Designing a nanobody against an MCP four helix bundle domain-containing protein

The target, an MCP four helix bundle domain-containing protein from Pseudomonadota: NDTPELRNANAAALQQSLNRLDDLRRKYEPMISSPEERRLYEEYRTTWARYMATQDEVVAQVNAGNVAGARAKLLSP

The starting nanobody, numbered sequentially like the target: QVQLVESGGGLVQAGGSLRLSCAASGSPIRPDGTGWYRQAPGKQRELVAAIFSPGDTLYADSVKGRFTLSRDNAKNTVYLQMNSLKPEDTAVYYCNVYDFGRYWGQGTQVTVSS

In silico complex, binder last:
């Protein structure tokens, strides 16, 4: 059953889960004790940020009806 | 919880400049992993500029050369310097921290008159 209310409730639940993951990550971050672990963690954060920016561009193009441009963005690094 | 507050918007004539600020409460902003977005009425929110790591900054083609990201770690604040503003830059500007949970503020209105 795919209604606007159900989609909104699912999106809210997902947002809550993502916020909880952020809280856990923030507890983990100060526990990083080695330079190598810290370097790998920062590399992960950079990769995540780029992934999120790419996803924003893809979603914007899909919403504007530009499926070809969205496909090209998904296939890029 | 993280709260993002954008400021520095306003009304400016074409060719003018504004500096937007993004500050967080509840948790420090890490200047790496921050992006600025804008949304004009009736349009999709679009990425304007982002910093992913030191020296790894992205600007939308429409603003390249005119907008500059900067940060002040002592004040835990990220800035967007906007120069040579055009009426097409009129929008609400939002900052965003690239965490698992997306954190958006109310935005700051920028209006560029011709």
């Amino acid at each position: 059953n795919d209604t606007p209310e159900l989609r909104n409730a699912n999106a809210a639940a997902l947002q809550q889960s993502l916020n909880r993951l952020d809280d856990l990550r923030r507890k983990y971050e100060p526990m990083i004790s080695s330079p190598e672990e810290r370097r790998l963690y920062e590399e992960y954060r950079t990769t995540w940020a780029r992934y999120m920016a790419t996803q924003d561009e893809v979603v914007a193009q899909v919403n504007a009806g530009n499926v070809a441009g969205a496909r090209a963005k998904l296939l890029s690094p | 919880q993280v709260q993002l507050v954008e400021s520095g918007g306003g009304l400016v004539q074409a060719g003018g400049s504004l500096r937007l600020s993004c500050a967080a409460s509840g948790s420090p902003i890490r200047p790496d992993g921050t992006g600025w977005y804008r949304q004009a009425p009736g349009k999709q929110r679009e990425l304007v500029a982002a910093i992913f790591s030191p020296g790894d900054t992205l600007y939308a083609d429409s603003v390249k050369g005119r907008f500059t990201l900067s940060r002040d770690n002592a004040k835990n604040t990220v800035y967007l310097q906007m120069n040579s503003l055009k009426p097409e830059d009129t929008a609400v500007y939002y900052c965003n921290v690239y965490d698992f949970g997306r954190y958006w503020g109310q935005g700051t209105q920028v209006t560029v008159s011709s």

All structures here are computed, and every effect is a prediction drawn from the modelled interface rather than a measurement.

The first trial makes the binder mutations P28->D, G55->D, L58->R and G101->S, and engagement with the target likely intensifies. In CDR2, R58 forms a salt bridge with target E57 and a hydrogen bond to T54, where leucine had no steady contact. In CDR3, S101 keeps glycine's backbone bond to target D22, adds hydrogen bonds to N19 and D22, and rests against L18. Positions 28 and 55 make no steady contact. The added polar bonds may explain the gain, and all four mutations enter the best design so far.

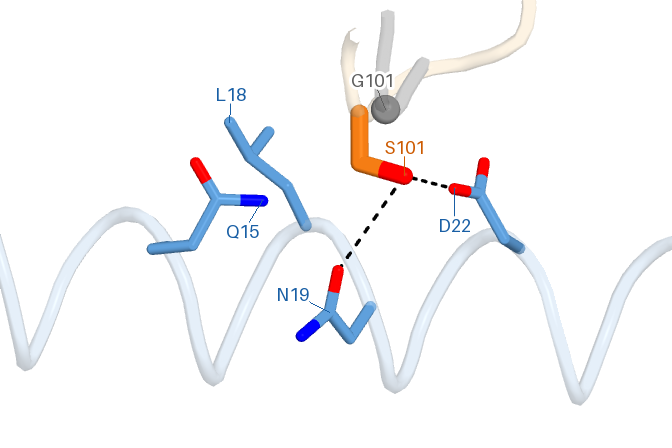
G101->S beside target Q15, L18, N19 and D22, with the old side chain gray, the new one orange and target residues blue. Only one of the repeated predictions is pictured each time, with dashes for its possible hydrogen bonds; a bond that most other predictions lack is treated as absent in the text.

The next trial combines F52->Y, Y98->F, D99->L and S101->G. Binding-wise, the variant is predicted to be badly impaired. Binder Y52 keeps phenylalanine's contacts, but F98 loses target A53 and the backbone bonds to R45 and W48. L99 gives up salt bridges to target R25, R26 and R45, and G101 forfeits serine's additions. With the losses so spread out, no single mutation can be blamed, and none is kept.

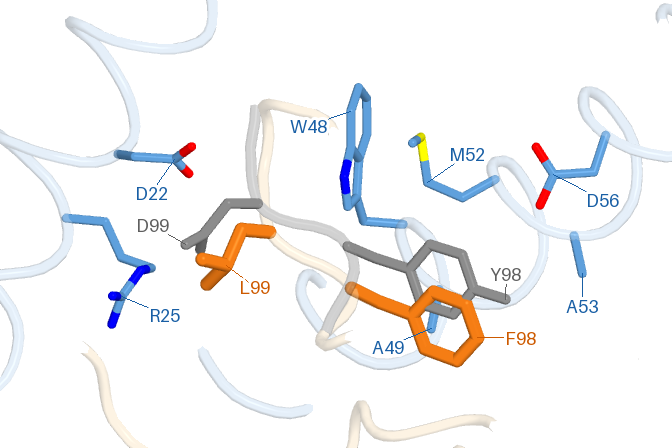
Y98->F and D99->L among target D22, R25, W48, A49, M52, A53 and D56.

Following Y98->I and R102->D, the complex shows far weaker predicted binding. The model cannot place this variant reliably, so only the old contacts offer clues. Binder Y98 lay across target A49, M52 and A53, while R102 paired with target D56. An aspartate there would plausibly repel that former partner. Both mutations are dropped.

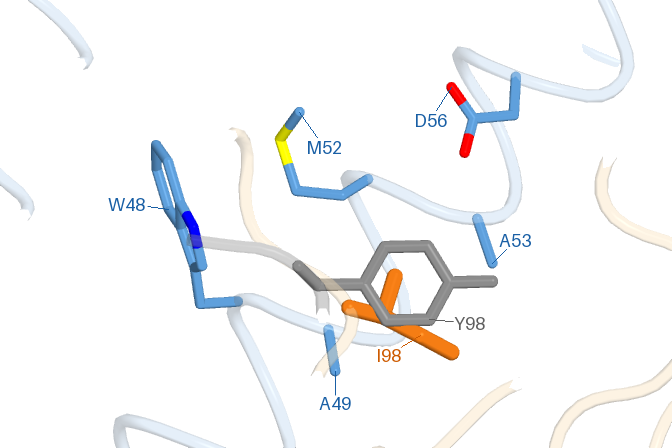
Y98->I near target W48, A49, M52, A53 and D56.

The expected consequence of R30->W with Y103->P is strengthened binding. Neither position has a steady target contact before or after. Nearby, binder D32 gains salt bridges to target R25 and R26, while binder D99 loses those to R25 and R45. The loops may have resettled, but the contacts do not clearly explain the gain. Both mutations join the best design so far.

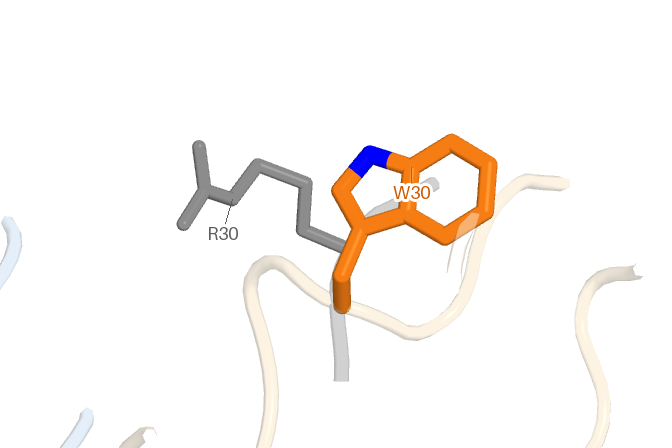
R30->W, with no target residue close enough to draw.

With S101->M and R102->Y, engagement likely fades sharply, and no dependable binding arrangement emerges. Methionine lacks the hydroxyl that binder S101 offered target D22, and tyrosine cannot reproduce the salt bridge from R102 to target D56. Either loss could matter, and the pair is discarded.

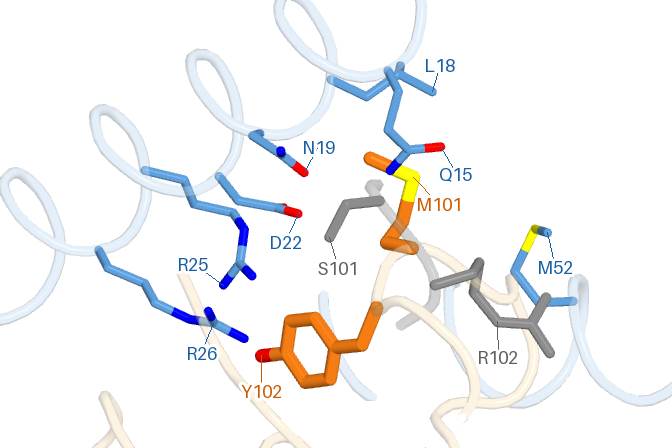
S101->M and R102->Y laid onto the earlier design's pose, near target Q15, L18, N19, D22, R25, R26 and M52.

The variant carrying R58->L, D99->R, F100->L and S101->G is impaired in its modelled binding. Binder L58 only grazes target E57, and R99 replaces a salt bridge to target R26 with a like-charge encounter. G101 retains only backbone bonds, while L100 still reaches the same target residues as phenylalanine. Lost polar pairing is a plausible cause, and the best design so far stands.

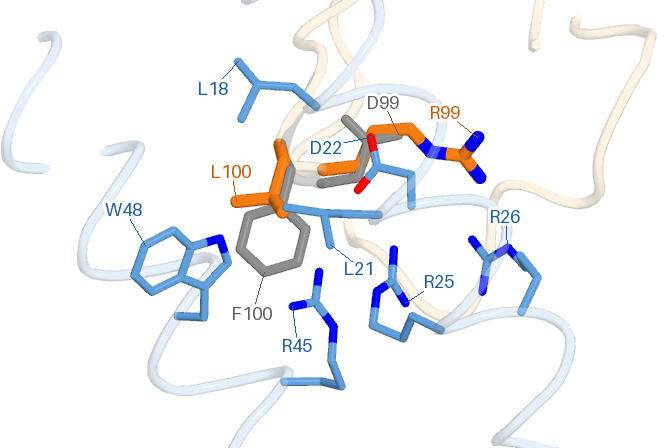
F100->L and D99->R among target L18, L21, D22, R25, R26, R45 and W48.

After P31->F and D99->S, the complex shows improved predicted binding. In CDR1, proline touched only target E29, whereas F31 also spreads over R38, Y41, E42 and R45. Long charged side chains have hydrocarbon stems against which a ring can lie. S99 makes only glancing contact, giving up the salt bridge to target R26 but removing a negative charge beside target D22. Binder W30 also gains a hydrogen bond to target E42. Both mutations are carried forward.

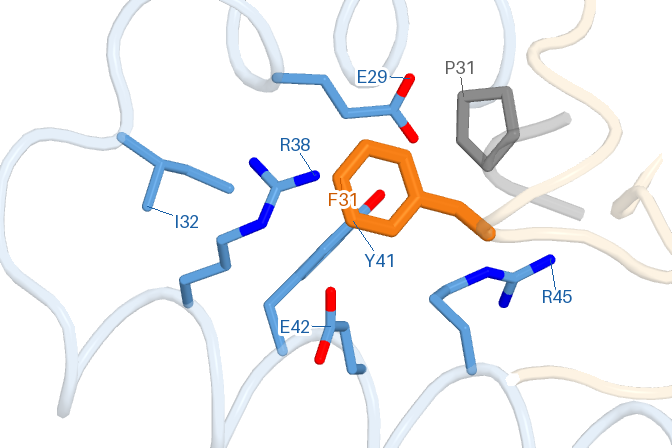
P31->F against target E29, I32, R38, Y41, E42 and R45.

Trying D32->F with F100->L gives greatly weakened binding in the prediction. Binder F32 leans on target R25 but cannot form aspartate's salt bridges to R25 and R45. L100 keeps target L21, W48 and the backbone bond to D22, yet no longer covers L18 or R25. Lost charge pairing and a less filled hydrophobic patch may both contribute, and neither mutation stays.

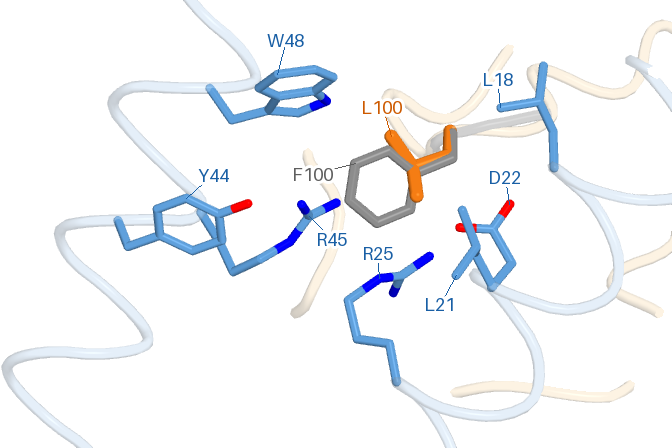
F100->L among target L18, L21, D22, R25, Y44, R45 and W48.

The F31->P and S101->T variant's engagement likely fades. Binder position 31 again touches only target E29, while T101 preserves most of serine's contacts, missing just the backbone bond to target Q15. This suggests that the ring at 31 helps, although threonine could share the blame. Both are set aside.

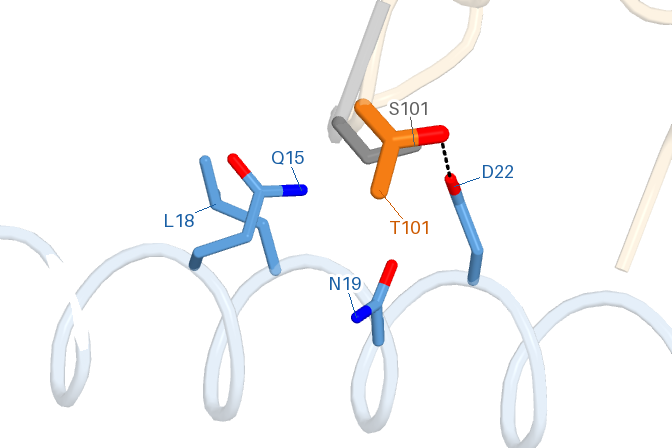
S101->T beside target Q15, L18, N19 and D22.

For D56->N with Y98->W, predicted binding is impaired. The binder's D56 formed a salt bridge with target R50, and neutral asparagine finds no steady partner. W98 covers target A49, M52 and A53 as tyrosine did, but loses the backbone bond to W48. The larger ring reaches nothing new to offset the lost charge pair, and the best design so far is unchanged.

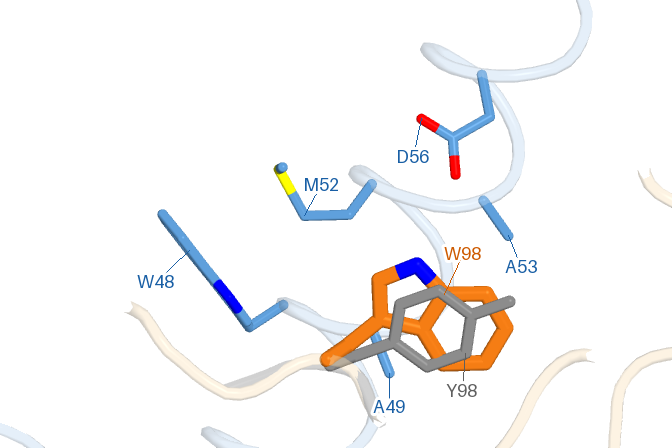
Y98->W near target W48, A49, M52, A53 and D56.

Following D28->E, F31->Y, F52->L and D56->Y, the modelled complex binds less well. Binder E28 avoids the like charge of target E29, and Y31 gains a hydrogen bond to target R38 but loses R45. L52 no longer reaches target A53, and Y56 rests on target R50 without a salt bridge. The losses appear to outweigh the gains, and the set is dropped.

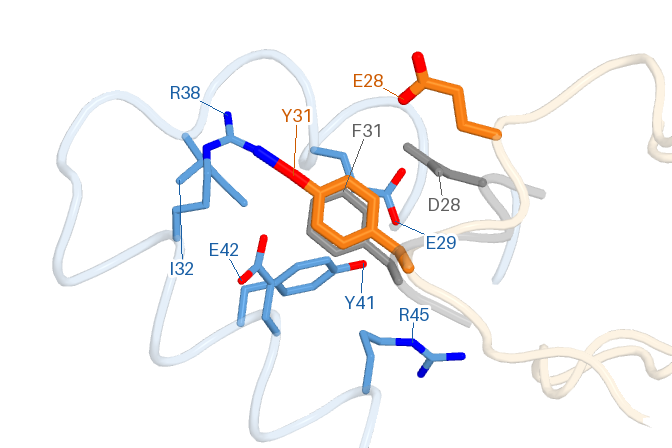
F31->Y and D28->E near target E29, I32, R38, Y41, E42 and R45.

The computed consequence of D32->E, F52->I, D56->S and F100->S is weakened binding. Binder E32 keeps its salt bridges and adds one to target R26. However, I52 loses target A53, S56 loses R50, and S100 leaves L21, R25 and W48 despite a new hydrogen bond to D22. Extra polar bonds apparently do not offset these losses, so nothing is retained.

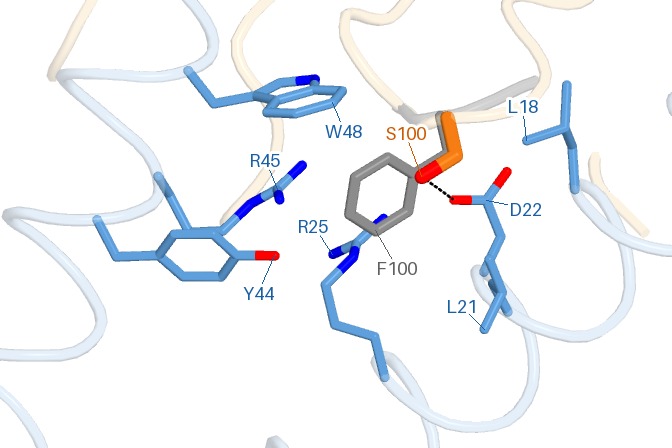
F100->S among target L18, L21, D22, R25, Y44, R45 and W48.

With S101->G and R102->P, engagement likely falls steeply, and the model settles on no trustworthy placement. Glycine removes the hydroxyl beside target D22, while proline removes the charge facing target D56 and constrains the backbone. Every replacement of binder R102 has ended this way, which hints at its importance, although each came with another mutation. Neither change is kept.

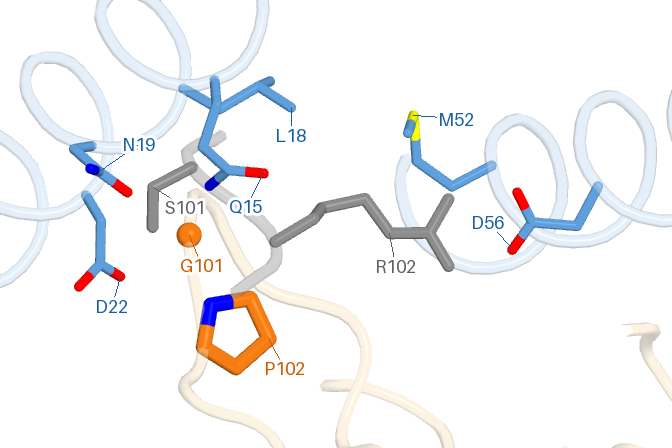
S101->G and R102->P near target Q15, L18, N19, D22, M52 and D56.

Binding-wise, the S53->Y and S99->R variant is predicted to be severely impaired. Binder Y53 keeps its backbone bond to target T46 and adds contact with E42. R99 gains a salt bridge to target D22 but sits near the positive R25, and the binder's Q1 and V2 lose their contacts. Crowding or repulsion at 99 is possible, though the contacts leave the size of the drop unexplained. Both mutations are discarded.

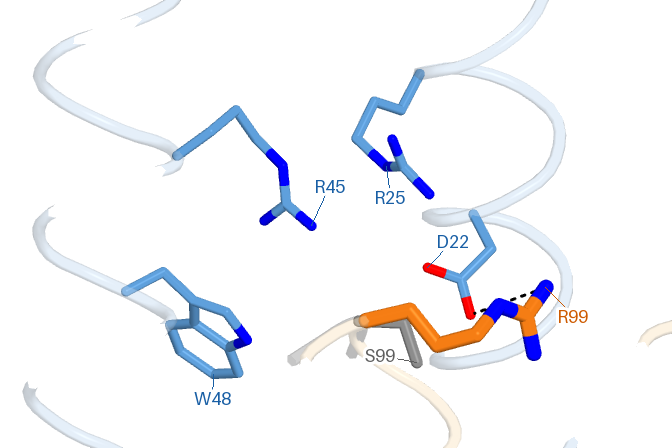
S99->R among target D22, R25, R45 and W48.

Following W30->R and R58->W, the complex shows essentially unchanged predicted binding. Binder R30 loses the hydrogen bond to target E42, and W58 exchanges the bonds to target T54 and E57 for a light brush with K73 and P77. Those bonds may be dispensable, or small gains elsewhere, such as binder R102 meeting target M52, may compensate. The best design so far stays.

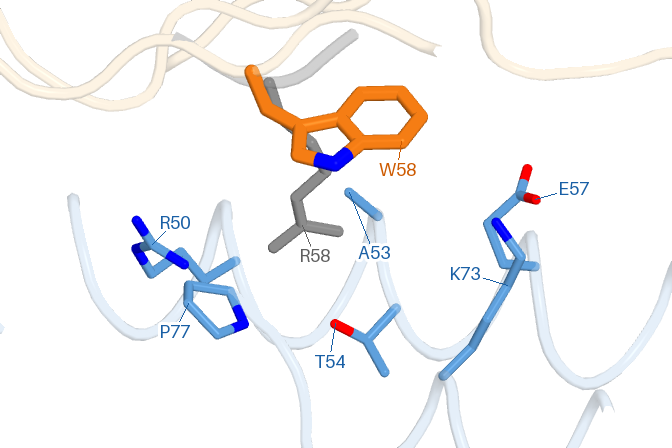
R58->W near target R50, A53, T54, E57, K73 and P77.

The expected consequence of F31->Y with Y98->L is much weaker binding. Binder Y31 keeps only target E42, and L98 keeps only target A49, losing M52, A53 and the backbone bonds to R45 and W48. Two broad aromatic contacts shrink together, which probably explains the drop, and the pair is not kept.

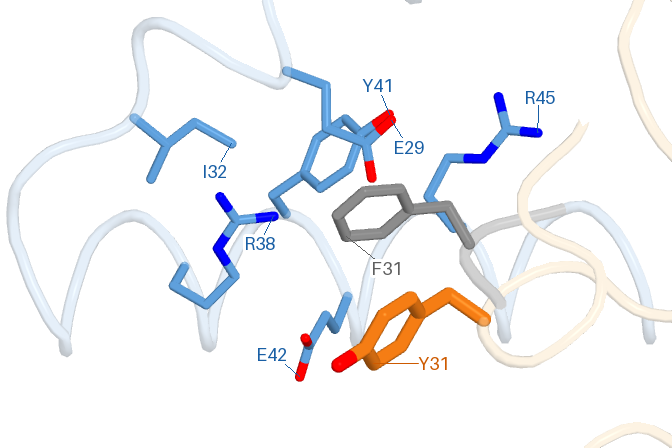
F31->Y near target E29, I32, R38, Y41, E42 and R45.

The best design overall carries P28->D, R30->W, P31->F, G55->D, L58->R, D99->S, G101->S and Y103->P. It has a confidently modelled interface and is predicted to bind far better than the start.

Its sequence is: QVQLVESGGGLVQAGGSLRLSCAASGSDIWFDGTGWYRQAPGKQRELVAAIFSPDDTRYADSVKGRFTLSRDNAKNTVYLQMNSLKPEDTAVYYCNVYSFSRPWGQGTQVTVSS

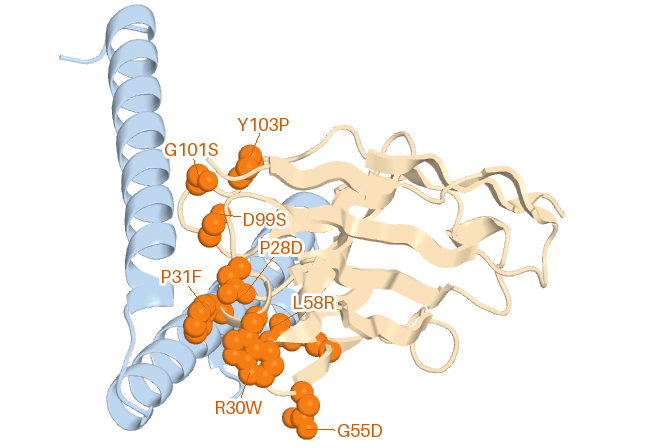
The final complex, with the target pale blue, the binder pale orange and side chains that differ from the start as orange spheres.

Because mutations always came in groups, preferences at individual positions are inferences. The predictions favor aromatic side chains spread over the target's helices: binder F31 across target E29, R38, Y41, E42 and R45, F52 over A49, R50 and A53, Y98 over A49, M52 and A53, and F100 against L18, L21 and W48.

Around these rings they favor matched charges, with binder D32 facing target R25 and R45, binder D56 facing target R50, and binder R102 facing target D56. Near target D22, small polar serines suit binder positions 99 and 101. Positions 30 and 58 look more tolerant.

The predictions argue against replacing those rings with smaller side chains, removing those charges, or putting arginine or leucine at binder position 99, in the mixed charges around target D22 and R25. Even swaps between aromatics at 31, 52 and 98 appear only in variants predicted to bind less well.